# Designing a minibinder for phage tail protein GpE+E

The binder covers a mostly helical surface of phage tail protein GpE+E, from Pseudomonadota, where nonpolar side chains lie among polar and charged ones and loops add to the edges. The target sequence may represent just one domain of the protein.

Target: MSQTPKTVTIPLEEPILRGEQKIDQLTLRRPQAGELRGVRLAELTNGDVGAVLAVLPRISSPILTPTEAAELDPVDLAAATSEIIGFFMTKPQRQELEARKSSY

Starting design, a 76-residue minibinder: DEEEESEEEEELKEYFGLQFRILARLFKQLIKEPNFKNNPKRRRRLKRFFKKLAREFREYDPDFDEEEFEEFLEAI

This is the structural model for those sequences.
């Protein structure tokens, strides 16, 4: 049974350096209901920076420290926010959006 | 005829408008940060990204307020 993608990978405009390691992409997974507890869903879906930064470390691979998340390039944070919001679109809304993008 | 059957189109416009306003709200928060104001590379990168995003939404939502968006870009 095919489902919406469980994960999405975002290339970073500014890689995160951890010693000799270079993190140049983040993989985000769909949050489970338990991971949303304590987070105001309305603020998250409105793109509030505080709500995004509360959820992002819970669902990213590799896991980000608070300092690393706060220092993300603005473009990278925007891309992550867009993908997080996309996890909450209904299946018909997502299918319609993809159809219009493809113009097929 | 097409006016009555725009309910699906209204839902799509509402969702596109919501996504766009969310990203615009995010950018309003980011441009207030001192590291953004004093970093010309980040300002140029964000402005370029935002212009590209706006052109994509314009293609999907012709009611998009181009003048308001241009004013915001000039403020960046």
């Amino acid at each position: 049974m095919s489902q919406t993608p469980k994960t999405v990978t975002i290339p970073l405009e500014e890689p995160i350096l951890r010693g000799e390691q270079k993190i140049d992409q983040l993989t985000l997974r769909r949050p489970q209901a338990g991971e949303l507890r304590g987070v105001r869903l309305a603020e998250l879906t409105n793109g509030d920076v505080g709500a995004v930064l509360a959820v992002l470390p819970r669902i990213s691979s590799p896991i980000l420290t608070p300092t690393e998340a706060a220092e993300l390039d603005p473009v990278d944070l925007a891309a992550a926010t867009s993908e997080i919001i996309g996890f909450f679109m209904t299946k018909p809304q997502r299918q319609e959006l993809e159809a219009r993008k493809s113009s097929y | 005829d097409e006016e009555e059957e725009s309910e699906e189109e209204e839902e799509l416009k509402e969702y596109f408008g919501l996504q766009f306003r969310i990203l615009a709200r995010l950018f309003k928060q980011l441009i207030k940060e001192p590291n953004f104001k004093n970093n010309p590379k980040r300002r140029r990168r964000l402005k370029r990204f935002f212009k590209k995003l706006a052109r994509e939404f314009r293609e999907y939502d012709p009611d998009f307020d181009e003048e308001e968006f241009e004013e915001f870009l000039e403020a960046i």

All structures and all gains or losses in binding are computed predictions, unconfirmed by measurement. Each step makes substitutions in the baseline, the best binder so far, and is compared with it.

## 1. R45A and L46Q

What happens when R45A and L46Q are made in the binder's third helix?

Predicted affinity falls, and the starting design stays the baseline. Binder R45 forms salt bridges with target E14 and D73, which alanine cannot do, while binder L46 only grazes target P74 and V75. Losing the charge pairing is a plausible cause, but the variant has no reliable modelled placement and neither substitution is tested alone.

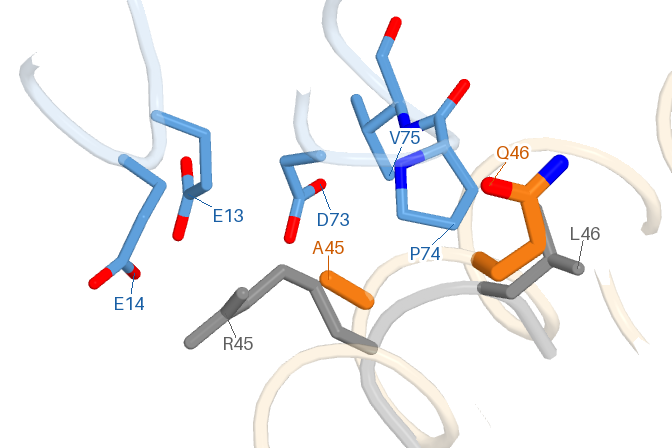
R45A and L46Q near target E13, E14, D73, P74 and V75, with old side chains gray, new ones orange and target residues blue. In every panel, a dashed line is a polar contact in that particular model; the text goes by what most predictions agree on, which may be fewer bonds.

## 2. L46V and F49I

How does the third helix respond to L46V and F49I?

The pair lowers predicted affinity and is dropped. Binder F49 rests against target V75, with binder L46 close by. Both replacements are smaller and branch next to the backbone, so they may reach less far and suit a helix less well. The new contacts are too uncertain to check this.

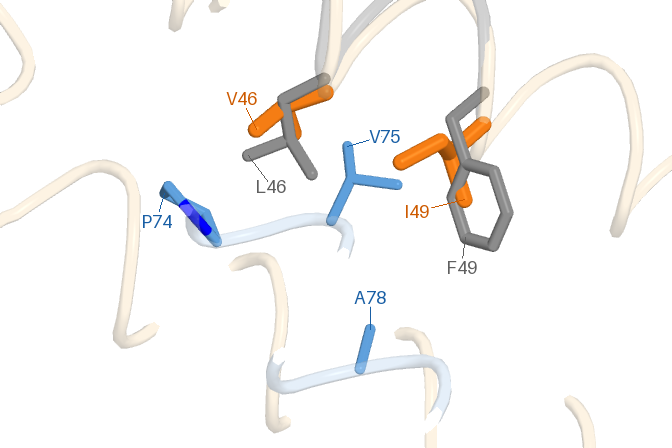
F49I and L46V, laid onto the earlier design's pose, near target P74, V75 and A78.

## 3. Q19S and L46I

What follows from Q19S in the first helix and L46I in the third?

Predicted affinity falls, leaving the baseline unchanged. Binder Q19 has no steady target contact at this stage, binder L46 has only marginal ones, and the variant cannot be placed with confidence. The contacts do not explain the loss.

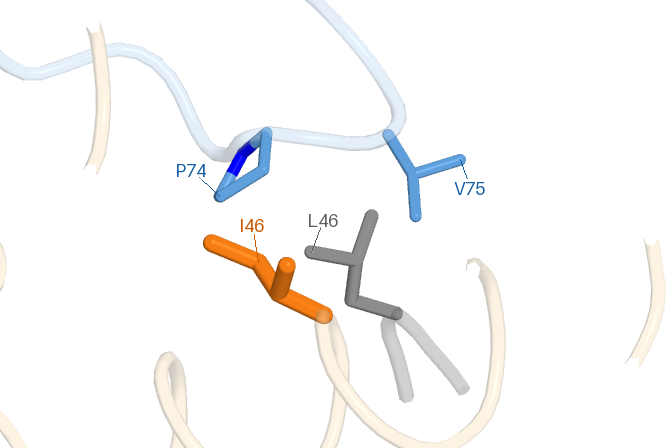
L46I beside target P74 and V75.

## 4. S6T and R25N

What do S6T and R25N do in the first helix?

Predicted affinity rises, and this design becomes the baseline. Binder R25 only brushes target N46, whereas the shorter asparagine hydrogen-bonds to that residue's backbone. Position 6 makes no steady contact either way. Elsewhere, binder E11 gains a backbone hydrogen bond to target Q93, and binder L12 settles against target L97. The asparagine's bond is a likely contributor, though the two substitutions are not separated.

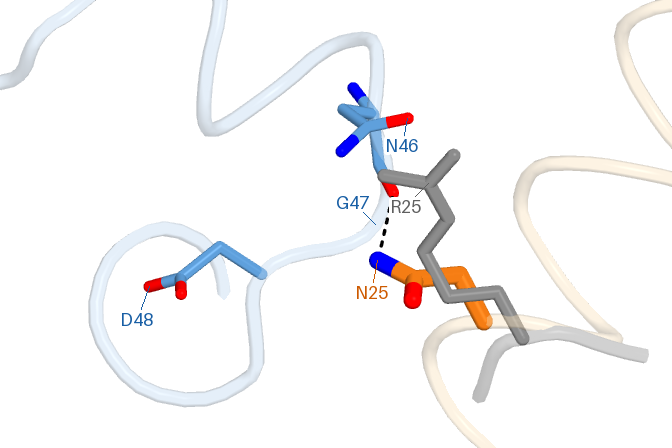
R25N near target N46, G47 and D48.

## 5. Y15F and I22A

How does the binder fare with Y15F and I22A?

The result is a rise in predicted affinity, and both are carried forward. Without its hydroxyl, the ring at binder position 15 still lies against target I85, M89 and Q93, though it leaves G86. Binder I22 contacts target T45, N46, G47 and I85, but alanine touches only N46. Since fewer contacts accompany a better result, the smaller side chain may let the helix sit more comfortably.

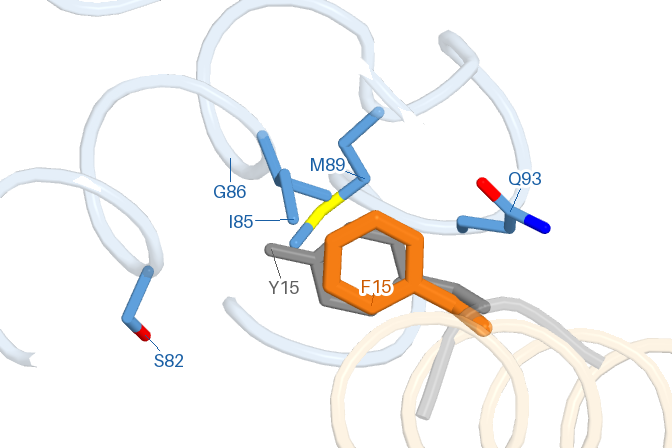
Y15F among target S82, I85, G86, M89 and Q93.

## 6. F15Y and F49W

What is the effect of F15Y together with F49W?

Predicted affinity holds about level, so the baseline stays. Tyrosine at binder position 15 trades target I85 for G86. Tryptophan at binder position 49 keeps target V75 and A78 and adds A79, while binder L30 loses target V49. Both sites appear to have room for a larger aromatic side chain, although opposing effects could be cancelling.

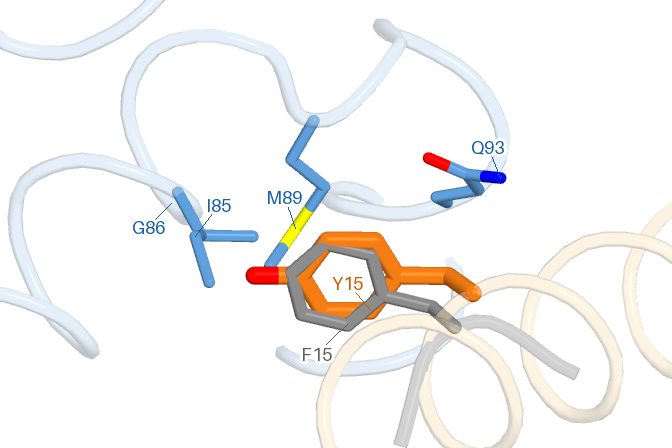
F15Y among target I85, G86, M89 and Q93.

## 7. E9D and Q29W

Where do E9D and Q29W take the design?

Predicted affinity falls, and neither is kept. Binder Q29 hydrogen-bonds to the backbone of target G47 and V49. Tryptophan gives up those bonds and lies against target V49 and L53 instead. Binder D9 gains a salt bridge with target R100, but also sits near the like charge of target E96, as binder E8 now does. Lost hydrogen bonds and charge repulsion could both contribute.

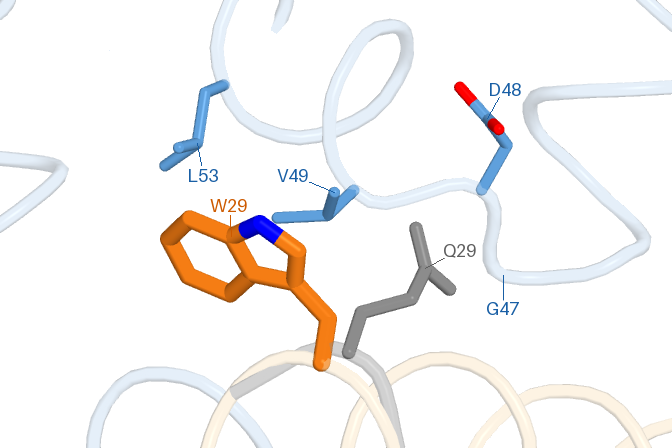
Q29W near target G47, D48, V49 and L53.

## 8. L12M and F27Y

What comes of pairing L12M with F27Y?

Together they reduce predicted affinity, so the baseline stands. Methionine at binder position 12 meets target E96, L97 and R100 just as leucine does, and neither ring at position 27 has a steady target contact. Binder E8 comes close to the similarly charged target E96, but otherwise the contacts offer little explanation.

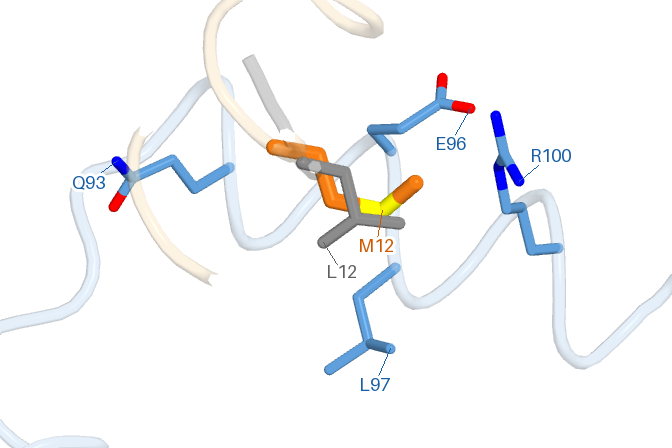
L12M near target Q93, E96, L97 and R100.

## 9. L26K and Q29N

How do L26K and Q29N, about a helical turn apart, affect binding?

Predicted affinity falls steeply, and the pair is discarded. Binder L26 nestles among target G47, V49, L77, A78 and T81, a largely nonpolar patch where lysine's charge would probably be costly. Asparagine at position 29 may also be too short for glutamine's hydrogen bonds to the target backbone. With no dependable model of this complex, both ideas remain inferences.

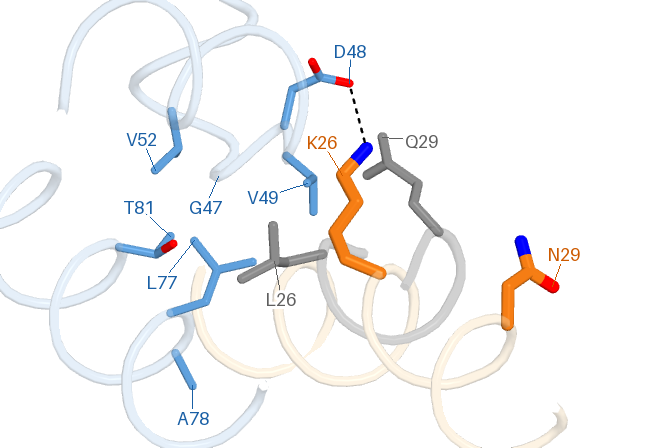
L26K and Q29N near target G47, D48, V49, V52, L77, A78 and T81.

## 10. A22L and F27Y

What happens when A22L is combined with F27Y?

There is a large fall in predicted affinity, and the baseline is retained. Binder A22 sits against target N46, where leucine might crowd the interface, although isoleucine is accommodated there in earlier designs. The variant's placement is uncertain. F27Y also appears in the loss at step 8, so leucine cannot take all the blame.

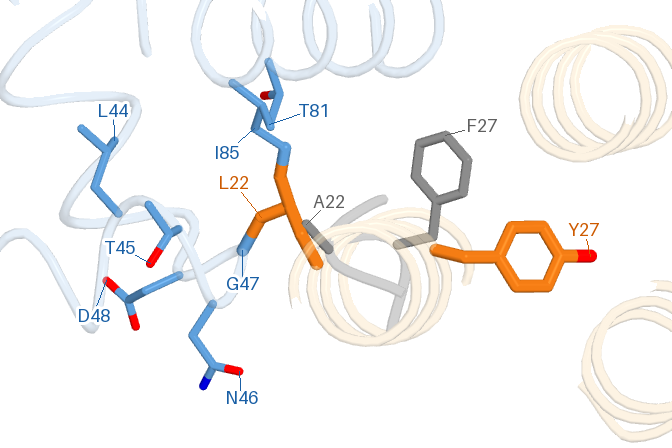
A22L and F27Y, with target L44, T45, N46, G47, D48, T81 and I85.

## 11. E8G and Q19K

What do E8G and Q19K bring to the first helix?

Predicted affinity rises sharply, making this the new baseline. Binder E8 lies against target E96, so glycine removes a negative charge from beside another. Binder Q19 by now hydrogen-bonds to both the side chain and backbone of target S82. Lysine keeps the side-chain bond and lays its long hydrocarbon stem against target I85. Binder F15 also gains target G86, and binder F49 gains target A79, though binder L26 and L30 lose some packing. Relief of repulsion and the lysine's fit may both help.

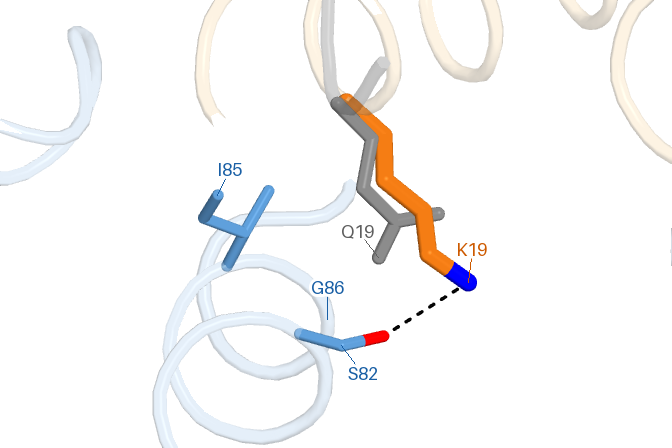
Q19K beside target S82, I85 and G86.

## 12. E11A and K19L

How does the design respond to E11A and K19L?

Predicted affinity falls, and both are set aside. Alanine at binder position 11 keeps the backbone hydrogen bond to target Q93 but loses glutamate's packing against it. Leucine at position 19 touches target S82 and I85, yet its side chain cannot hydrogen-bond. Binder L23 also slips off target S82. Nonpolar contact alone seems a poor replacement here, though either substitution could be responsible.

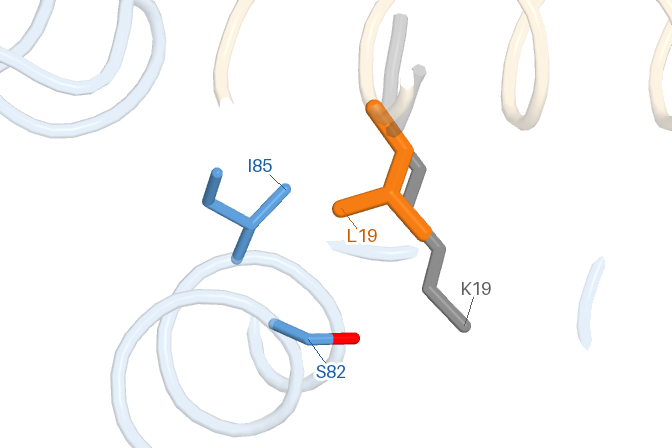
K19L beside target S82 and I85.

## 13. G8L and E9Q

What results from the neighboring substitutions G8L and E9Q?

They bring a steep drop in predicted affinity and are not kept. Binder G8 hardly reaches the target, whereas leucine presses against target E96. Glutamine at position 9 loses glutamate's faint contact with target R100. Further along, binder E11 stops packing against target Q93, and binder K19 loses its hydrogen bond to target S82. Bulk at position 8 may be nudging the helix out of place, and removing the charge near R100 may add to the cost.

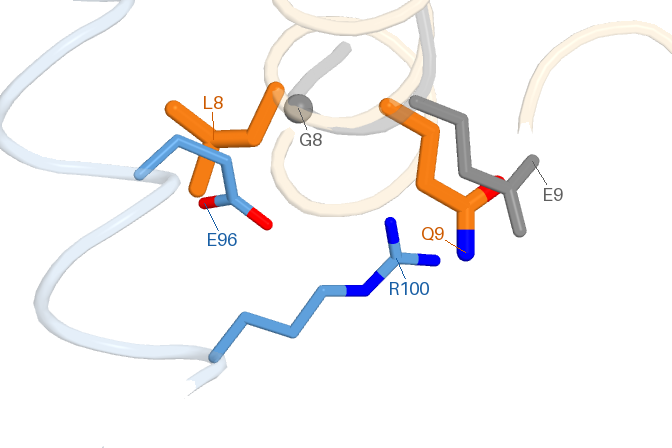
G8L and E9Q near target E96 and R100.

## 14. A22T and L23I

What changes with A22T and L23I?

Predicted affinity goes down, so the baseline remains. Threonine at binder position 22 exchanges alanine's contact with target N46 for packing on target T45 and I85, plus a hydrogen bond to the T45 backbone. Isoleucine at position 23 keeps target T81 and S82 but loses A78. The added bond does not rescue the pair, perhaps because adjacent side chains that branch near the backbone fit this helix poorly.

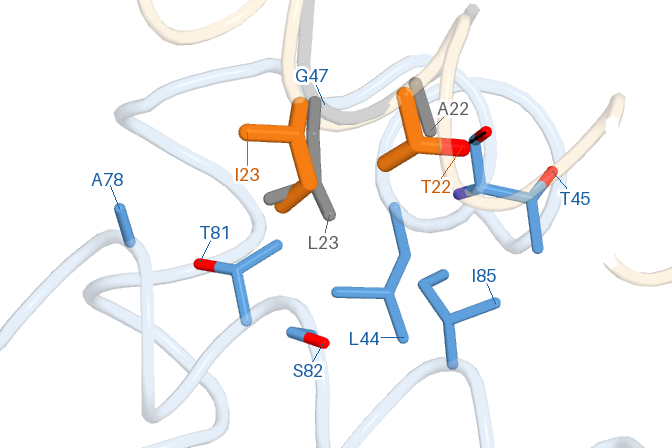
A22T and L23I near target L44, T45, G47, A78, T81, S82 and I85.

## 15. L46M and F57L

How does the third helix take L46M and F57L?

Predicted affinity is essentially unchanged, and the baseline stays. Methionine at binder position 46 keeps target P74 and swaps V75 for A78, plausibly an even trade of nonpolar contacts. Position 57 has no steady contact with the target before or after.

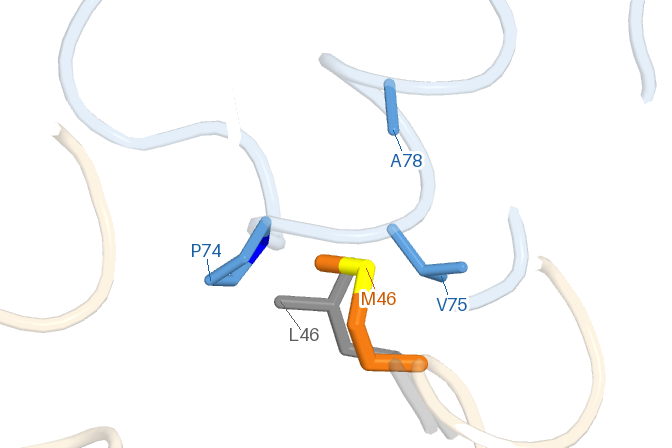
L46M near target P74, V75 and A78.

## 16. L23V and L46A

What happens when L23V and L46A shorten two leucines?

Predicted affinity stays about the same, and neither is adopted. Valine at binder position 23 still reaches target A78, T81 and S82. Alanine at position 46 loses target P74 and only skims V75, but binder F27 picks up P74 and binder L26 gains target V52 and L77. Neighbors may be compensating, which suggests that a large side chain at position 46 is dispensable in this baseline.

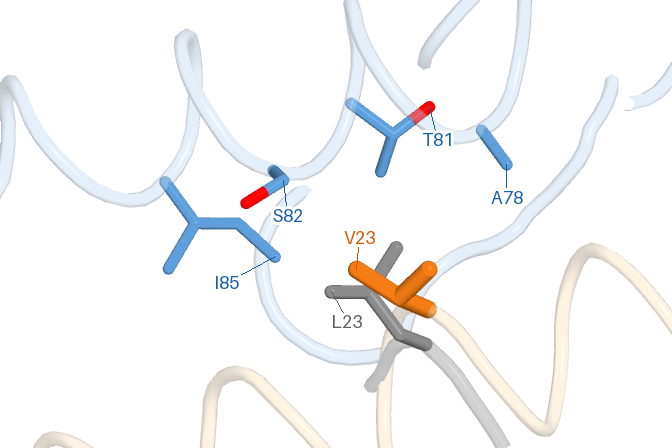
L23V near target A78, T81, S82 and I85.

## 17. F15Y and L30K

What is the outcome of F15Y with L30K?

Predicted affinity falls, and the baseline is kept. Tyrosine at binder position 15 touches the same target residues as phenylalanine. Lysine at position 30 leaves target P74 for L77, bringing a charged side chain to a nonpolar spot, and binder K19, L23 and L26 each lose some packing. Because F15Y is tolerated in step 6, L30K is the likelier cause, though it is not tested alone.

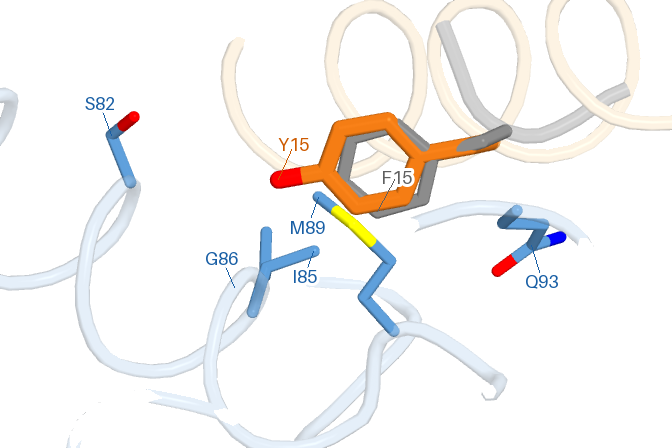
F15Y among target S82, I85, G86, M89 and Q93.

## The final design

The best design comes from step 11. It carries S6T, E8G, Y15F, Q19K, I22A and R25N, has a confidently modelled interface, and has far higher predicted affinity than the starting design.

Final sequence: DEEEETEGEEELKEFFGLKFRALANLFKQLIKEPNFKNNPKRRRRLKRFFKKLAREFREYDPDFDEEEFEEFLEAI

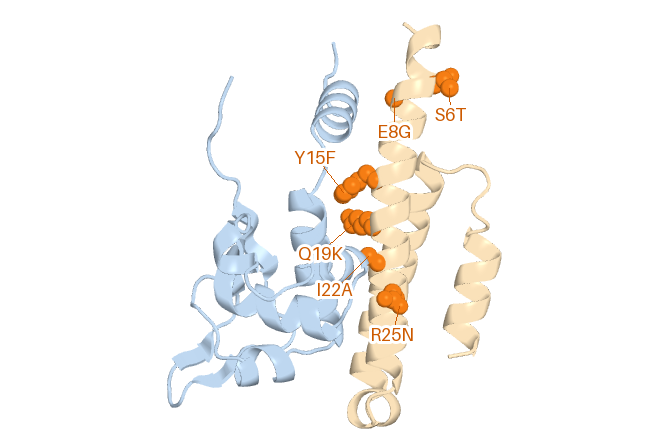
The whole final complex, with the target pale blue, the binder pale orange and side chains that differ from the start as orange spheres.

## What this target wants from a binder

The predictions favor a long first helix with a mostly nonpolar contact face. Binder L12 and F16 cover target L97, an aromatic ring at position 15 lies on target I85 and M89, and L23, L26 and L30 follow the patch formed by target V49, P74, A78 and T81.

Polar side chains are favored where they find a partner: binder K19 with target S82, and binder N25 and Q29 with the target backbone at N46, G47 and V49. Binder E11 adds packing and a backbone hydrogen bond at target Q93. On the third helix, binder R42 and R45 pair with the target's acidic group of E13, E14 and D73, while an aromatic residue at binder position 49 covers target V75, A78 and A79. Binder position 46 appears more forgiving in the later designs.

Because every substitution is tested in a pair, the cautions are provisional. The predictions favor keeping binder positions 8 and 22 small, and avoiding negative charge beside target E96, lysine at binder positions 26 and 30, tyrosine at 27, and replacements that give up the polar contacts at 19, 29 or 45.